User: Which surface of the target does this minibinder cover? The target is a bacterial RNA polymerase sigma-70 factor of the ECF subfamily.

Target sequence: MFEPERLYDLYFDTVYKVCFLYMKNPEDTKDMVQETFYQMLHKPFNYESDEKTKAWLIVCASNICKNNLKKWWKKQTVSYDEEIGNQVEMSTTDDYANDVYQSVMALEEKYSIPIYLYYYEGYSTIEIAKMLNSKPSTIQTRLAKAREILKMELE

Starting binder: MSKSLAIYAKIMSGEGSDRFIDYVERKLETSSKSNEEAIADLELLRDVYRELGEDAAVAKLERIIRKFQ

Predicted structure:
Amino acid sequence: MFEPERLYDLYFDTVYKVCFLYMKNPEDTKDMVQETFYQMLHKPFNYESDEKTKAWLIVCASNICKNNLKKWWKKQTVSYDEEIGNQVEMSTTDDYANDVYQSVMALEEKYSIPIYLYYYEGYSTIEIAKMLNSKPSTIQTRLAKAREILKMELE
Amino acid sequence: MSKSLAIYAKIMSGEGSDRFIDYVERKLETSSKSNEEAIADLELLRDVYRELGEDAAVAKLERIIRKFQ
């Protein structure tokens, strides 16, 4: 059964990560997450399964973020200066696992979104292409490029 | 945290595995992790590359693990 609180708890982290890959800062990300779940609650929704709901939420979040970026890409964000929040940084100095995760999050969204969906969420290139309204060959090329960028950063 | 390392190992599979293993070894040399914790991370990577059939990466990781035992 469609239970909005359960689905929110289950998929909040996934939706947040997708929105962050587009928006790159916490404040805009939180706004996009809020809008995504608002649409789940207020649009006609034919719940079929948790997995289909997850995919729907990812597509919804992606579209919301893309539309927002088209309207406001010239805006400078205050969160551009992340150095002010040094307390969060202290806990990760020995945490290279977090460092490599942050490298993925920092990629341009045309690379970071396919990498996240393929490796972290386990979608196929065909599924990702459908979700992002793209070709499987484009997704394959972007995955290959993303892997090259990440490999170069390990030096 | 361990999950992030396993996923990144998969991202770097094939051409990137050698470089990623070198990166992890360098980070472990300056880490505050115990030898037990270092071995656990290296065994996680070894198991990922074993599942992927990357025998050279597995052999390299086994040599590095011995340095921490």

Reply: It covers a largely helical surface in the target's C-terminal half. Target Y96, A97, V100, V104, I115, Y119, Y120, L150 and L154 offer nonpolar and aromatic contacts, bordered by charged residues such as R147, K151 and E155. The binder meets them mainly with its first two helices and the loop between. All structures and binding outcomes here come from computed predictions, not measurements.

User: What does the binder mutation L5→R do to predicted affinity?

Reply: Reduces it. L5, in helix 1, rests against target Y96 and A97. Arginine finds no lasting partner, and the binder adopts a different pose. A long, charged side chain is probably a poor substitute for leucine on this nonpolar patch.

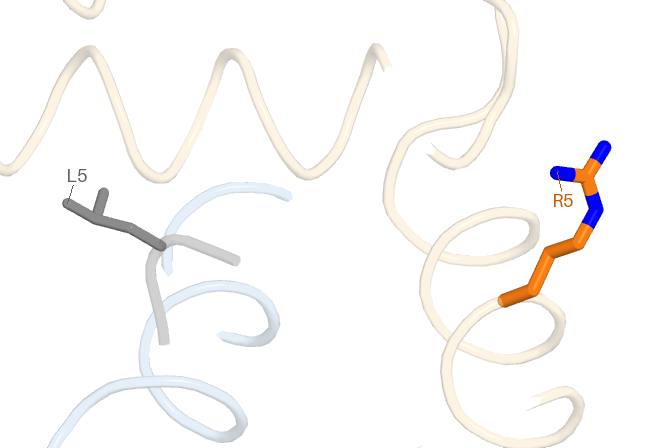
L5→R with the old binder laid onto the new pose, the old side chain gray and the new orange; target residues, blue in these close-ups, are too distant to be drawn here. In every panel, a dashed line is a polar contact in that particular model; the text goes by what most predictions agree on, which may be fewer bonds.

User: For predicted binding, is Y8→F + Y23→L an upgrade or a downgrade?

Reply: A large downgrade. Binder Y8, in helix 1, touches target V100, V104, L150 and L154, while Y23, in helix 2, touches V100 and L154. With both replaced, the binder cannot be placed reliably, so there are no new contacts to interpret and neither mutation can be singled out.

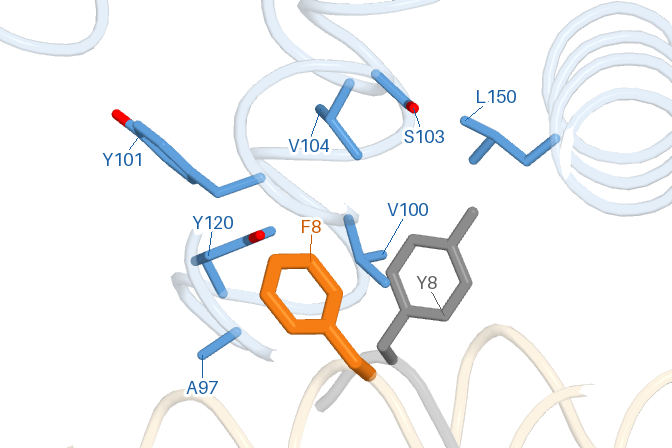
Y8→F shown with target residues including V100, V104 and L150.

User: Label M12→F + R19→V as a predicted gain, loss or neutral.

Reply: Gain, and it becomes the current lead. In the binder's loop, F12 keeps methionine's contacts with target L150, K151 and L154, and trades R147 for V100. In helix 2, R19 gives up a salt bridge to target E155 and a hydrogen bond to the K151 backbone, while valine nestles against K151, L154 and E155. Binder Y8 also shifts, leaving target V104 and L154 to hydrogen-bond with the backbone of A97 and Y101. Better nonpolar packing may outweigh the lost salt bridge, but the two mutations share the credit.

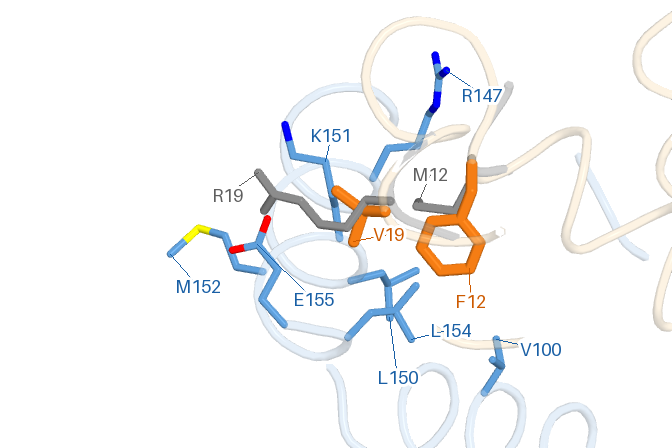
M12→F + R19→V beside target V100, R147, L150, K151, L154 and E155.

User: With both carried forward, how does M1→K + F20→Y affect predicted affinity?

Reply: It reduces it. Binder M1 only grazes target D94, and lysine makes no persistent contact. In helix 2, Y20 touches target L154 just as phenylalanine does, and binder Y8 gains a hydrogen bond to target Y120. The contacts do not explain the decline, though a hydroxyl may be unwelcome in the nonpolar surroundings of position 20.

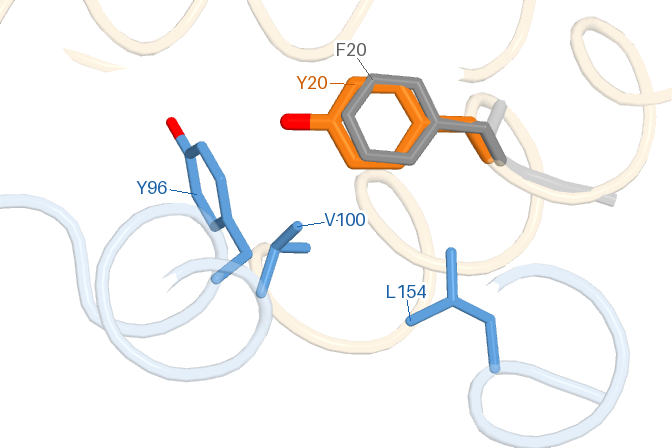
F20→Y near target Y96, V100 and L154.

User: Is S4→T + Y8→M + K33→D an upgrade or a downgrade?

Reply: A predicted downgrade. In helix 1, T4 sits more firmly on target A97 than serine does. M8 still touches target A97 and V100 but cannot make tyrosine's hydrogen bonds. Binder loop residue 33 loses its hydrogen bonds to target Y96 and the T93 backbone, bonding to T92 instead. The aspartate also brings negative charge toward an acidic stretch of the target, but any of the three could contribute.

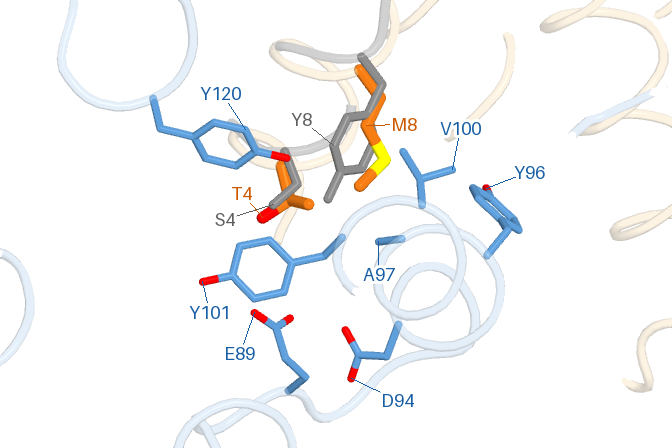
Y8→M and S4→T with target D94, Y96, A97, V100 and Y101.

User: How would you label Y8→I: gain, loss or neutral?

Reply: A predicted gain, making it the current lead. Isoleucine keeps the contacts with target A97 and V100 and gives up both hydrogen bonds to the target backbone, so those bonds are dispensable. Binder I11 now reaches target Y120 as well. Removing the bulky ring plausibly lets helix 1 settle better against the surface.

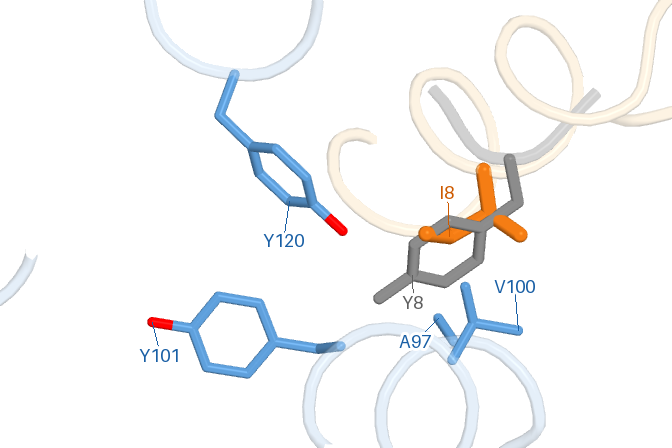
Y8→I among target A97, V100, Y101 and Y120.

User: What does M1→I + I8→A + F12→L do to affinity?

Reply: The prediction is that it raises it, so this becomes the current lead. Binder M1 merely brushes target D95, and isoleucine has no stable contact. A8 keeps only target V100, while L12 retains phenylalanine's partners, V100, L150, K151 and L154. New contacts appear nearby: binder I11 with target I115, F20 with V100, and Y23 with D99. Smaller side chains may give their neighbors room to pack, although this variant cannot separate the three effects.

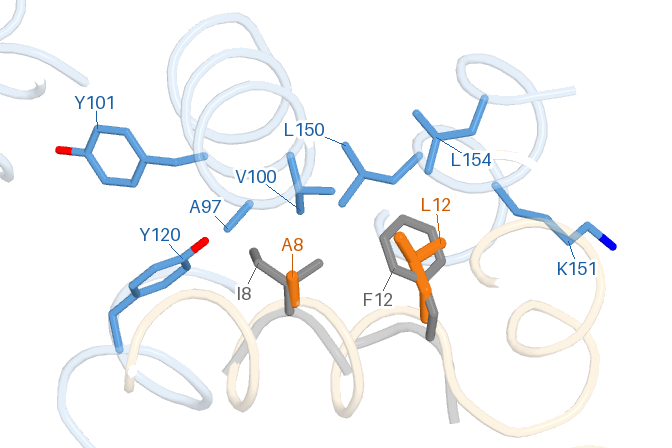
F12→L and I8→A with target A97, V100, L150, K151 and L154.

User: Upgrade or downgrade for L5→R + V19→H + D41→M?

Reply: A large predicted downgrade, with a different pose. R5 again loses leucine's hold on target Y96 and A97. H19 leaves target K151, L154 and E155 and hydrogen-bonds to target E5. In helix 3, D41 lies near the like-charged target D94 but hydrogen-bonds to Y96; methionine instead meets target L21, Y101, V104 and Y116. These new contacts reflect a relocated binder. L5→R is a suspect, since it also changes the pose alone in the starting design.

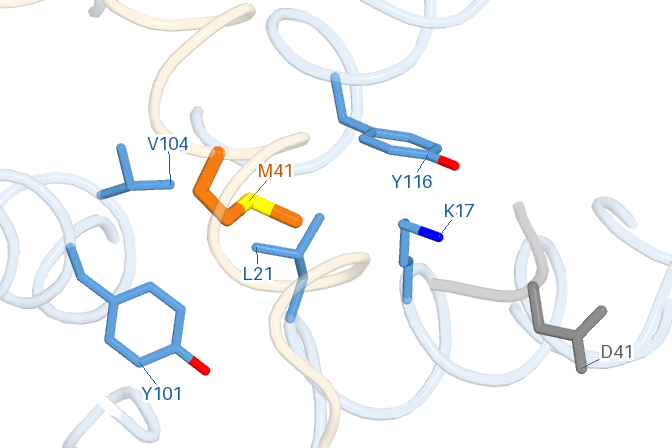
D41→M with the old binder laid onto the new pose, near target L21, Y101, V104 and Y116.

User: Is S2→I + K10→T a gain, a loss or neutral?

Reply: A predicted loss. Binder S2 skims target D94, and isoleucine finds no regular partner. In helix 1, T10 still touches target Y119, as lysine does. Elsewhere, binder L5 loses target A97, F20 loses L154, and S13 loses its backbone hydrogen bond to R147. The interface seems to loosen broadly, with no clear way to assign the cause.

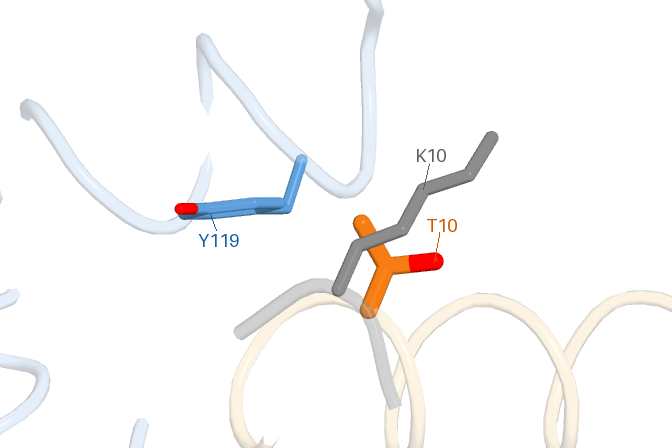
K10→T beside target Y119.

User: What happens to predicted affinity with A8→I?

Reply: It drops. Isoleucine adds target A97 to alanine's contact with V100, but binder F20 loses V100. Because this reverses just one earlier mutation, it shows that alanine is preferred in the current lead. Isoleucine beats tyrosine in the earlier design, and alanine beats isoleucine here, which suggests that space at position 8 is tight.

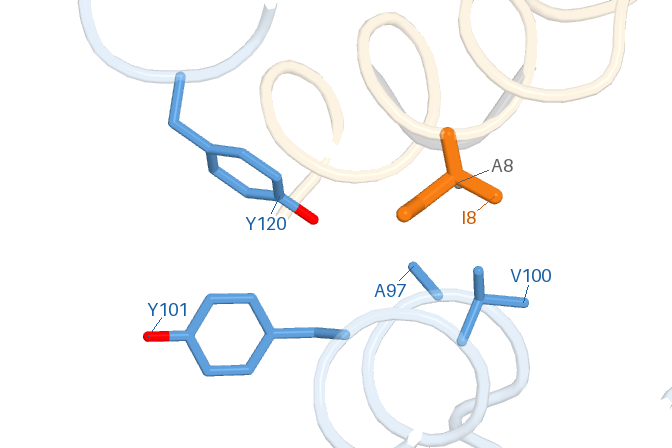
A8→I among target A97, V100, Y101 and Y120.

User: Is L5→D an upgrade or a downgrade for predicted binding?

Reply: A large downgrade. Binder L5 lies against target Y96 and A97, and with aspartate there is no trustworthy pose. The mutation removes a nonpolar side chain and probably brings a negative charge close to target D94, D95 and D99. Since arginine also fares poorly, losing the leucine's packing is the likely common cause.

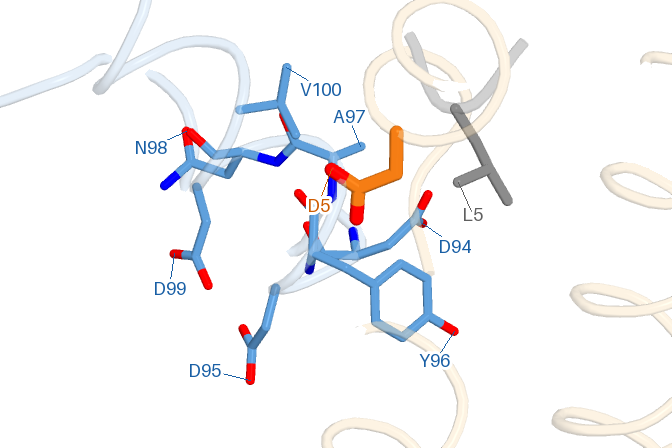
L5→D laid onto the earlier design's pose, with target D94, D95, Y96, A97 and D99.

User: Label E15→D + V19→D as gain, loss or neutral.

Reply: A large predicted loss. In the binder's loop, D15 preserves glutamate's salt bridge to target K151. D19 keeps K151 but loses valine's contacts with target L154 and E155, and binder I11 slips off target I115. An acid at position 19 plausibly suits neither the nonpolar L154 nor the negative E155, though this pair alone cannot establish that.

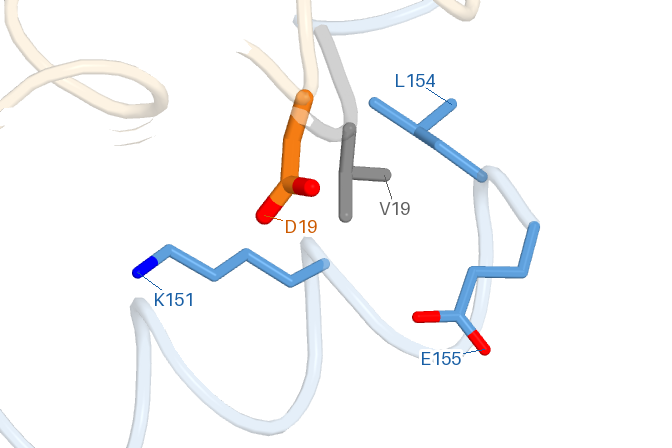
V19→D near target K151, L154 and E155.

User: What does S4→D + K10→E + G16→E do to predicted affinity?

Reply: Reduces it. Binder D4, like serine, hardly reaches target A97, and E10 stays on target Y119. At the start of helix 2, E16 leans on target K151, which glycine only grazes. However, binder L5 loses target Y96, I11 loses I115, and L12 loses K151. The added negative charge may disturb the fit, but the individual effects are unresolved.

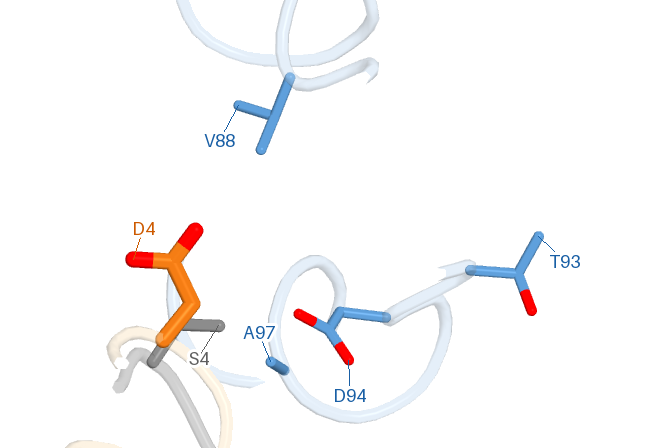
S4→D with target V88, T93, D94 and A97.

User: And E15→D alone, upgrade or downgrade?

Reply: Neither; it is a sideways move in predicted binding, and the current lead stays. The shorter aspartate loses the salt bridge and only just reaches target K151, so that bridge appears to contribute little. This also points to V19→D, alone or through the combination, as the source of the earlier pair's large loss.

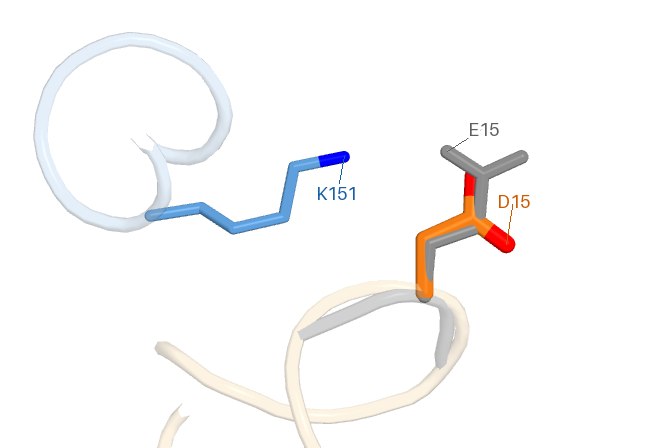
E15→D beside target K151.

User: Gain, loss or neutral for Y23→L?

Reply: A predicted loss. Binder Y23 spans target Y96, D99 and L154 and hydrogen-bonds to D99. Leucine keeps Y96 and L154 but loses D99 entirely. Although binder A8 picks up target A97, L5 loses A97, I11 loses I115, and F20 loses L154. Tyrosine probably suits this boundary because its ring covers nonpolar surface while its hydroxyl reaches an acid.

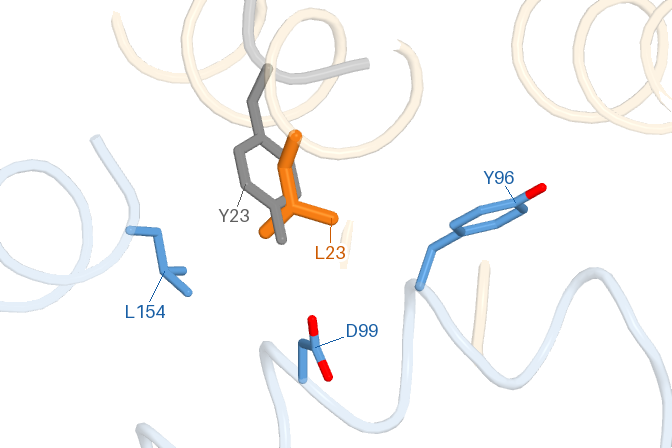
Y23→L with target Y96, D99 and L154.

User: What does K10→E alone do to predicted affinity?

Reply: Reduces it. Glutamate touches target Y119 just as lysine does, while binder L5 loses target A97. The contacts explain little, but a positive side chain can interact favorably with an aromatic ring. That would fit this result and the variants with threonine or glutamate here alongside other mutations.

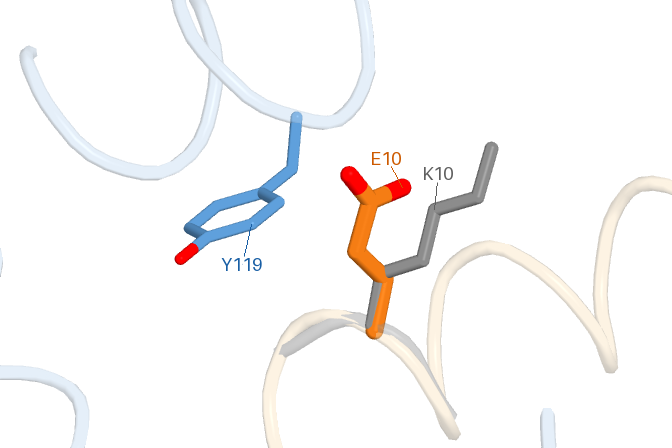
K10→E beside target Y119.

User: Which design comes out best overall?

Reply: The one carrying M1→I + Y8→A + M12→L + R19→V relative to the start. Its predicted binding is far better than the starting design's, and its interface is modelled with confidence.

Final binder: ISKSLAIAAKILSGEGSDVFIDYVERKLETSSKSNEEAIADLELLRDVYRELGEDAAVAKLERIIRKFQ

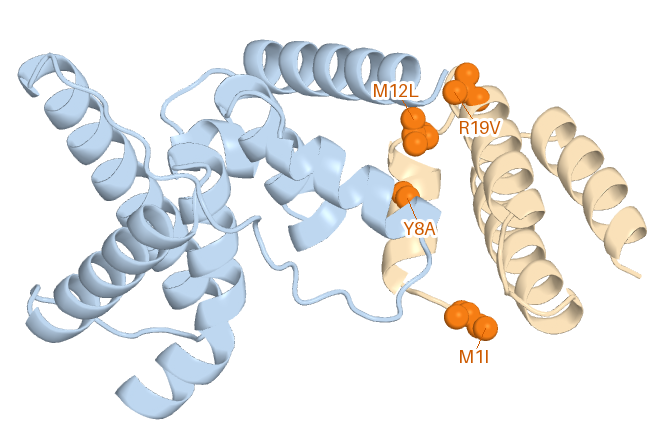
The whole final complex, with the target pale blue, the binder pale orange, and side chains that differ from the start as orange spheres.

User: What does this target want from a binder?

Reply: The predictions favor a well-fitted nonpolar core. That means leucine at binder position 5 against target Y96 and A97, a small alanine at 8 over V100, and tyrosine at 23 to span Y96 and L154 while bonding to D99. Lysine at 10 is preferred beside target Y119. Binder L12, F20 and V19 cover the surface from target V100 to L154 and E155, though these positions are only varied in combinations.

Binder I7 and I11 on target Y119 and Y120, S13 bonding to R147, and V24, K27, L28, K33 and D41 around Y96 complete most of the interface, without individual tests. Binder position 15 tolerates either acid, and I1 has no steady contact.

The predictions argue against charge at binder position 5, bulk at 8, leucine at 23, glutamate at 10 and, probably, aspartate at 19. They also favor overall fit above any single polar contact, since the design improves while giving up hydrogen bonds and a salt bridge.